# Mutating an antibody Fv against a Sphingomonadales monooxygenase

The starting antibody Fv covered a mostly helical patch on an antibiotic biosynthesis monooxygenase from Sphingomonadales. Alanines, glycines and a proline lay there among larger aliphatic side chains and some glutamate. Nobody measured binding: every structure and outcome here came from a structure prediction model.

Target sequence: MLIVAGRIETARELVDELFTELRAGIEDSLREDGCRFYSFGMEDRDLGHILTLQIWRDEAALAAHLARPELGAIVGKWQDRFVVHTRLYDAANERMVGEWRDPAHERLIRESRP

Starting Fv: VH: QVQLQQPGAELVKPGASVKLSCKASGYNLMFLLPNWVKQRPGQGLEWIGNIQFVVRYKHYNEKFKNKATLTVDTSSSTAYMQLSSLTSDDSAVYYCANLQYYFAYWGQGTLVTVSA VL: DIVMTQAAPSVPVTPGESVSISCRSSKSVYDDKNGHQAYWFLQRPGQSPQLLIYRASDRYSGVPDRFSGSGSGTAFTLRISRVEAEDVGVYYCLQTLEYPYTFGAGTKLELK

Structure prediction before any mutation:
Amino acid sequence: MLIVAGRIETARELVDELFTELRAGIEDSLREDGCRFYSFGMEDRDLGHILTLQIWRDEAALAAHLARPELGAIVGKWQDRFVVHTRLYDAANERMVGEWRDPAHERLIRESRP
Amino acid sequence: QVQLQQPGAELVKPGASVKLSCKASGYNLMFLLPNWVKQRPGQGLEWIGNIQFVVRYKHYNEKFKNKATLTVDTSSSTAYMQLSSLTSDDSAVYYCANLQYYFAYWGQGTLVTVSA
Amino acid sequence: DIVMTQAAPSVPVTPGESVSISCRSSKSVYDDKNGHQAYWFLQRPGQSPQLLIYRASDRYSGVPDRFSGSGSGTAFTLRISRVEAEDVGVYYCLQTLEYPYTFGAGTKLELK
């Protein structure tokens, strides 16, 4: 199992555009064979910092993802306007930690969505 | 200003091994996919294989899987191809190339000469 | 393996004329998401190959518009209008739909 985690940095005035473009690819990436988790989060808008966390079944799955033309197009557009600080980790022995499910809480979270 | 830098020539003895280098600059290694291509004198182009820099996932042309070994060193931004058990048939120019059309670029090639 | 066939090993041309170079694949190189995975490269004497056309018909950045690509499925054509002396070299087609990636044998463009 592979974990990609880190930060993407750009100028404050560019961060919302970059974030929107990165988020637009999340649903398609989650449908890829071997994608277990794929997300971008706004860490600090004023600093222009975006976090990423991705979990991939194996090297073949991540390699296929990184070879996607759609992803290459985003990188090509932004490569002289962002800095990417990400690391790749090999991971094993996944265990459930702290999962807590209450139907009332799940309904509350769903109803608070815009 | 994508660049793939290769040494110009290598002179090697039959039966030896050689390790060819391809130093990348000017783009993000995560999306770099170096392809290795053989060209014998006066001959066409032959795809050997490729390797992803970060994931290190590899593909080989079956013809070359017992001849070539692909590796990368992300700290030096360098891709490597080791050719083993060299014969005169291995005398050729070897290119490294990024073939993805957003960053298409070929190195200048390394002339490998296997002298008897 | 997909076989890429360039039937003409060489094509003689007079400067200023137009020329077409053909390539056929042994099976379709079309991908639903990425289009035709067919490329054209030029290798000038003593130089590395350079990309001219990708996705069968898209001109790579900086390539003169006298170069154009066409075709679909299994049959592809590179057309060079108003050939110049700098266009001399060997033209290769490449498929990247499936591993192993495979080149055509090349077509040499020669001035008469």

Numbering runs sequentially along each chain, and heavy and light always denote the antibody. Initially, heavy M30 and F31 met target L66, with F31 also reaching target L71 and V75. CDR-H2 covered the area around target A63, CDR-H3 lay along target P69 to G76, and light N34 touched target P69. Each design was compared with its parent, the best design up to that point.

## Heavy V55Y + Y57R and light N34Y

Grafting these mutations onto the starting Fv greatly loosened its predicted grip. Heavy V55 had rested against target E59 and L62, heavy Y57 against target E59, A60 and A63, and light N34 against target P69. The variant could not be placed reliably, so crowding by the new tyrosines was only a possible explanation. The parent stayed.

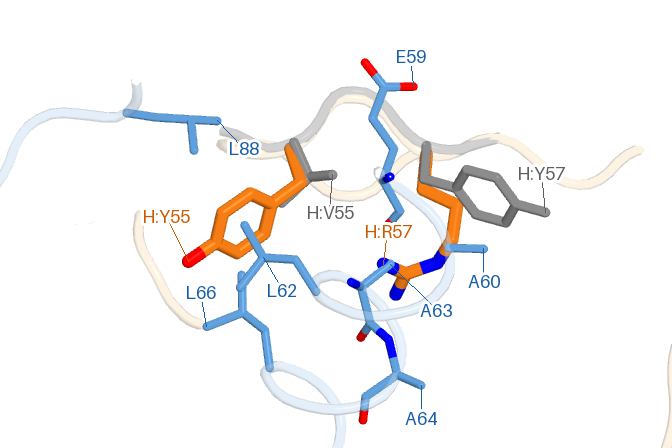
Heavy Y57R + V55Y laid onto the parent's pose near target E59, A60, L62 and A63, with old side chains gray, new ones orange and target residues blue. The close-ups each come from a single predicted structure, whose polar contacts are dashed; the description keeps to bonds found in a majority of the models.

## Heavy Y57E + Y102H

With this pair, much of the predicted affinity was lost, and the parent was retained. Both tyrosines had covered helical surface, heavy Y102 lying over target P69, G72 and A73. No dependable pose emerged, though a glutamate at heavy 57 might have repelled target E59.

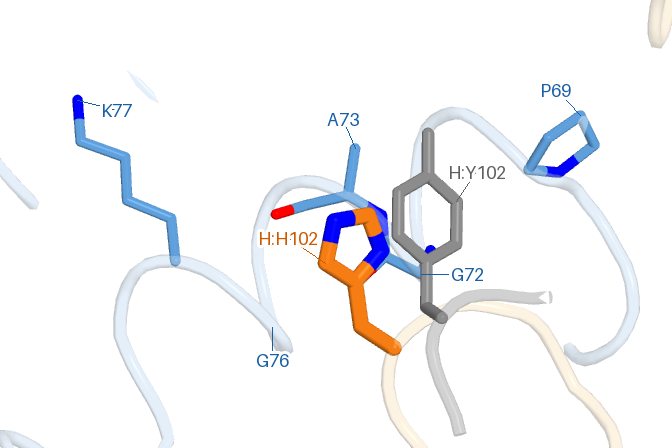
Heavy Y102H beside target P69, G72, A73 and G76.

## Heavy M30Q + L33I + V55I

The computed verdict on this trio was improved binding. Heavy Q30 traded methionine's contact with target L66 for a hydrogen bond to the backbone of target V84, a strand residue. Heavy I33 picked up target A67, and the longer heavy I55 covered target L62, A63 and L66. Nearby, heavy Y27 reached target D80, while heavy N28 lay against target F82 and bonded to its backbone. Extending beyond the helices probably helped, and all three mutations were carried forward.

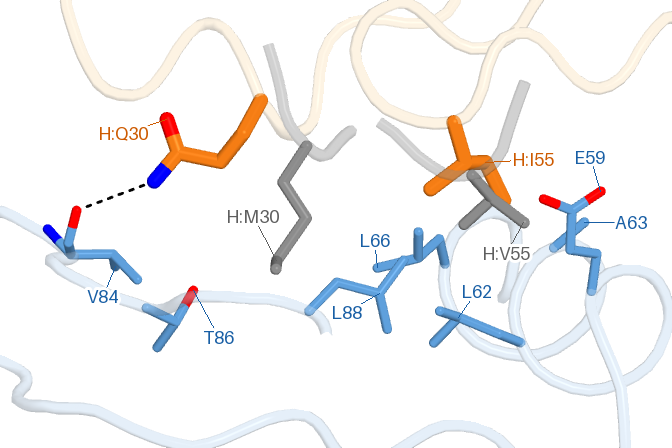
Heavy V55I + M30Q with target L62, A63, L66 and V84.

## Heavy F103W

This change seemed to help in the prediction. In the parent, heavy F103 no longer had a stable contact, whereas tryptophan spanned target V75, G76 and Q79. Glycine leaves a helix surface open, which plausibly suited the broader ring. The backbone of heavy Y102 also bonded to target Q79, although heavy Y27 left that residue and heavy Y101 lost its bond to the target P69 backbone. The tryptophan was kept.

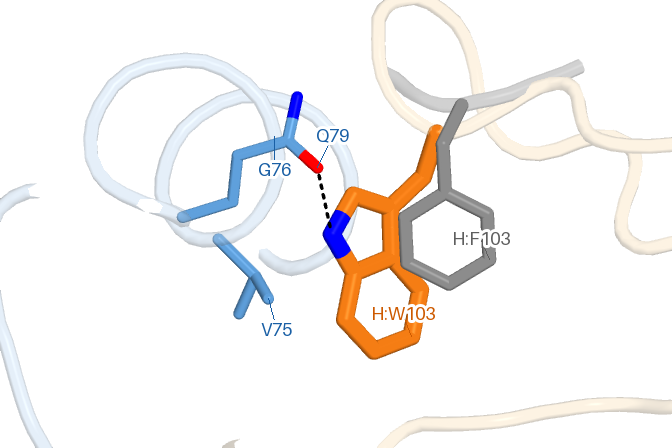
Heavy F103W with target V75, G76 and Q79.

## Heavy N28A + F31G + I33V

This variant was predicted to bind far worse and was dropped. Heavy N28 had bonded to the backbone of target F82 and V84, and heavy F31 had nestled among target L66, L71, V75 and V84. Alanine and glycine could supply neither the amide nor the ring. The pose shifted, leaving heavy A28 on target G72, heavy G31 grazing target L66 and A67, and heavy V33 without a steady partner. Heavy Q30 lost its strand bond too.

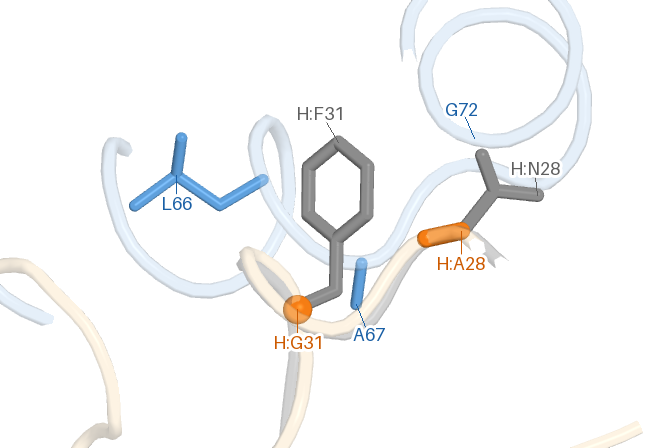
Heavy N28A + F31G near target L66, A67 and G72, with the parent laid onto the new pose.

## Heavy W103L

Modelled binding was impaired by this mutation. Leucine retained target Q79 but missed V75 and G76, and heavy N28 lost its bonds to target F82 and V84. The large ring apparently helped seat CDR-H1 as well as its own loop, and it remained in the parent.

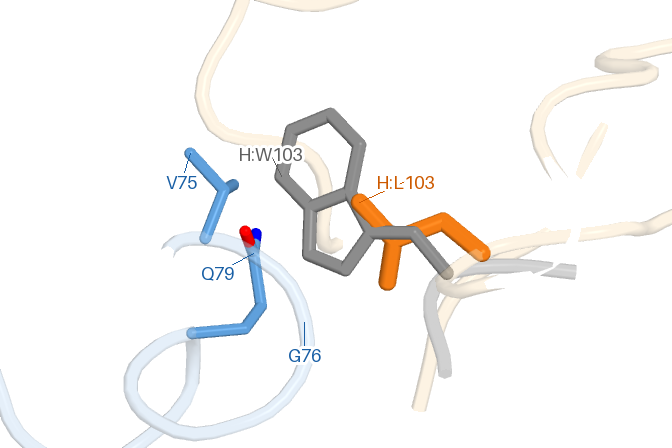
Heavy W103L with target V75, G76 and Q79.

## Heavy F53L + Q100H and light N34W

Adding these to the parent weakened its expected hold, so none was kept. Heavy 53 made no lasting contact either way, and heavy H100 settled on target G72, which glutamine had only brushed. Light W34 still covered target P69 and E70 but gave up asparagine's hydrogen bond to E70. Heavy Y102 also lost target G76 and its bond to Q79. Those losses may have outweighed the added packing.

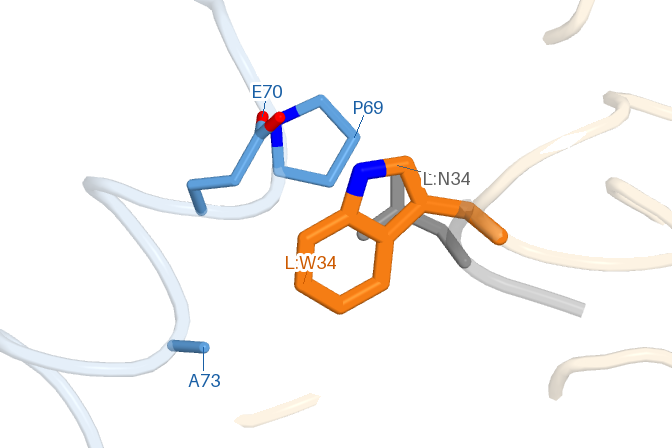
Light N34W with target P69, E70 and A73.

## Heavy Q100H and light Q37L + Y101F

Predicted affinity was gained with this set, which became the parent. This time heavy H100 lay against target P69, G72 and A73 and bonded to the backbone of P69 and A73. Light L37 firmed up a marginal contact with target P69, while light 101 stayed off the interface. Heavy Y102 lost its bond to target Q79. A compact polar ring seemed suited to this accessible backbone, but histidine's contacts depended on the accompanying mutations, so it could not take sole credit.

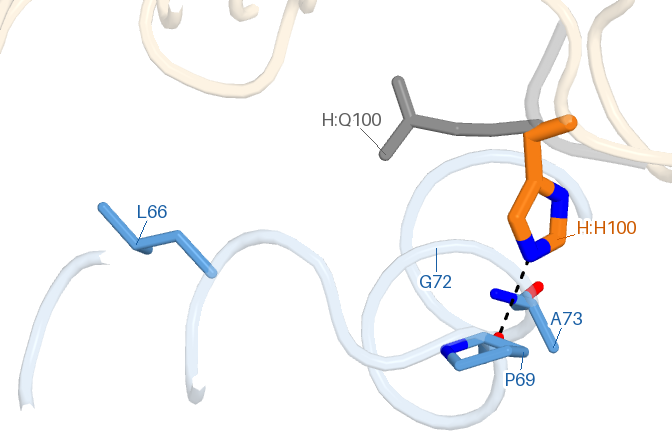
Heavy Q100H with target L66, P69, G72 and A73.

## Heavy N28Y + I33V

The prediction for this pair was sharply reduced binding, and the parent stood. Heavy N28 had bonded to the backbone of target Q79, F82 and V84, and heavy I33 had touched target A67. The variant had no trustworthy pose. Tyrosine probably could not reproduce the small amide's geometry, though shortening heavy 33 may also have mattered.

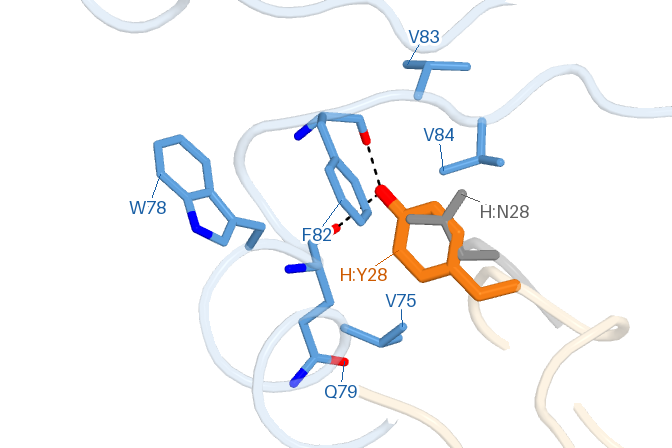
Heavy N28Y with target Q79, F82, V83 and V84.

## Heavy F31N + Y102M

These changes appeared to hurt badly in the model and were discarded. Heavy F31 had occupied the hydrophobic cluster of target L66, L71, V75 and V84, while heavy Y102 had covered target A73 and G76. Putting a polar amide in that cluster was my main suspect, but there was no reliable complex to check.

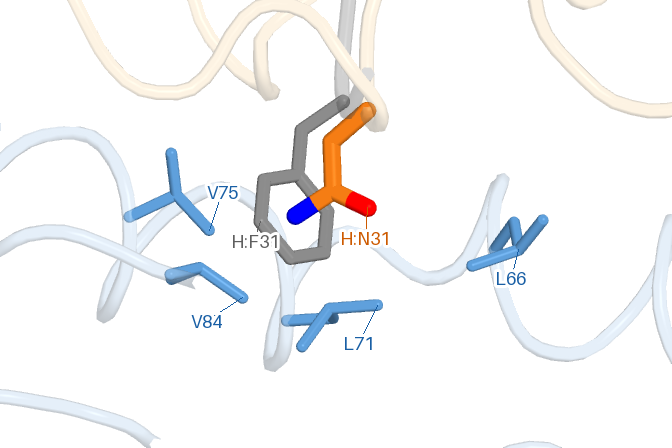
Heavy F31N with target L66, L71, V75 and V84.

## Heavy H100L + Y102G + W103F

This variant was computed to bind much worse, leaving the parent in place. Heavy L100 kept only target G72 and lacked histidine's hydrogen bonds. Heavy G102 scarcely reached target G76, although heavy F103 still covered target V75 and G76. Heavy N28 lost its bond to target Q79. A new backbone bond between heavy Y101 and target A73 apparently did not compensate.

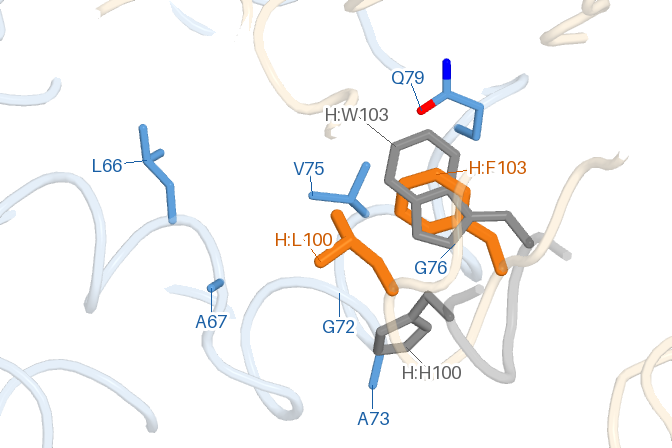
Heavy H100L + W103F with target G72, A73, V75 and G76.

## Heavy F31Y + Y101G + Y105F

In predicted binding, this variant was impaired, and it was set aside. Heavy Y31 kept phenylalanine's partners, heavy G101 exchanged packing on target P69 and A73 for a backbone bond to A73, and heavy F105 lost a glancing contact with target Q79. Heavy Q1 and Y27 gained target D80 and V83, respectively, while heavy N28 lost its bond to target Q79. These mixed contacts did not explain the result, though burying a hydroxyl at heavy 31 could have been costly.

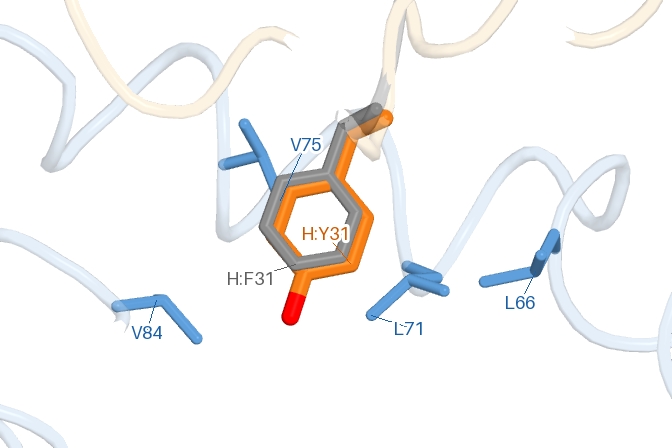
Heavy F31Y with target L66, L71, V75 and V84.

## Heavy R56G + Y101M + Y102N and light N34W

Grafting these onto the parent tightened its predicted grip, and all four were carried forward. Heavy M101 covered target P69 and G72 instead of P69 and A73, heavy N102 kept only target G76, and heavy 56 had no steady partner before or after. Light W34 again covered target P69 and E70 without the hydrogen bond. The contacts offered no clear reason for the gain, but neither tyrosine was indispensable.

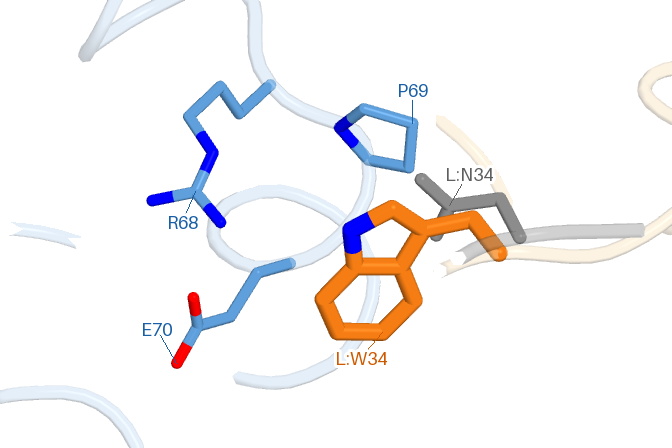
Light N34W with target R68, P69 and E70.

## Heavy I33M + Q52S + Y57I

As a result of these mutations, modelled affinity fell, and the parent was retained. Heavy Q52 had touched target A63 and L66 and bonded to the A63 backbone, contacts that the shorter serine lost. Heavy I57 met target E59 and A63 rather than A60 and A63, while heavy M33 kept target A67. Heavy F31 slipped off target V75. Thinner packing may have outweighed a new salt bridge between light K33 and target D28.

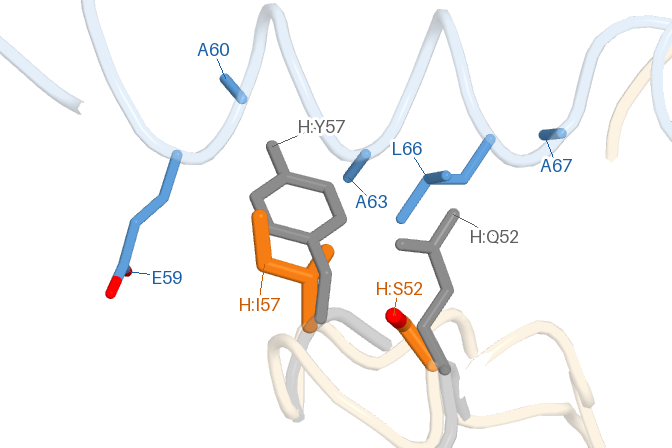
Heavy Y57I + Q52S with target E59, A60, A63 and L66.

## Heavy P34I + Q52P

The verdict on this pair was improved predicted binding, and both were kept. Heavy P52 retained target A63 without glutamine's hydrogen bond, and heavy 34 stayed out of steady contact. Target Q79 gained hydrogen bonds from heavy N28 and the heavy Y27 backbone, and heavy Q30 bonded to target T86. Meanwhile, heavy N28 released the target Q79 backbone and heavy F31 left target L66. Removing one proline and introducing another may have reshaped the loops.

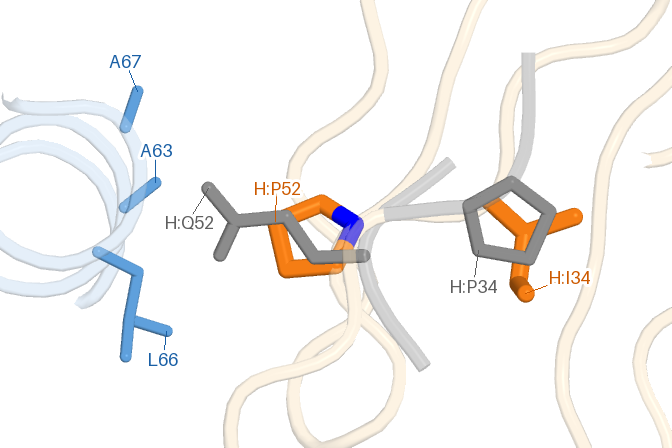
Heavy Q52P + P34I with target A63, L66 and A67.

## The accumulated mutations

That design was the best overall, predicted to bind far better than the start. It carried heavy M30Q + L33I + P34I + Q52P + V55I + R56G + Q100H + Y101M + Y102N + F103W and light N34W + Q37L + Y101F.

Final Fv: VH: QVQLQQPGAELVKPGASVKLSCKASGYNLQFLIINWVKQRPGQGLEWIGNIPFVIGYKHYNEKFKNKATLTVDTSSSTAYMQLSSLTSDDSAVYYCANLHMNWAYWGQGTLVTVSA VL: DIVMTQAAPSVPVTPGESVSISCRSSKSVYDDKWGHLAYWFLQRPGQSPQLLIYRASDRYSGVPDRFSGSGSGTAFTLRISRVEAEDVGVYYCLQTLEYPFTFGAGTKLELK

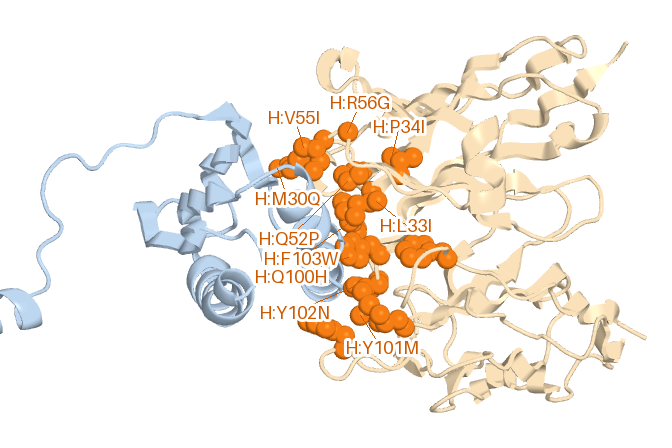
The final complex, with the target pale blue, the Fv pale orange and side chains that differ from the start as orange spheres.

## What this target wanted

The predictions favored nonpolar packing on the helices together with hydrogen bonds to the adjoining loop and strand. That meant amides at heavy 28 and 30, facing target Q79, F82, V84 and T86, and phenylalanine at heavy 31 against target L71, V75 and V84. Tryptophan at heavy 103, over target G76, had the cleanest support, beating both phenylalanine and leucine in single mutations.

Preferences drawn from combined mutations were less certain. They included isoleucines at heavy 33 and 55, proline at heavy 52 and tyrosine at heavy 57 along target E59 to A67, histidine at heavy 100 for backbone bonds, and hydrophobic side chains at heavy 101 and light 37 around target P69. Tryptophan at light 34 depended on context.

The predictions disfavored designs that replaced heavy N28, made heavy 31 tiny or more polar, put a charge at heavy 57, or shrank heavy W103.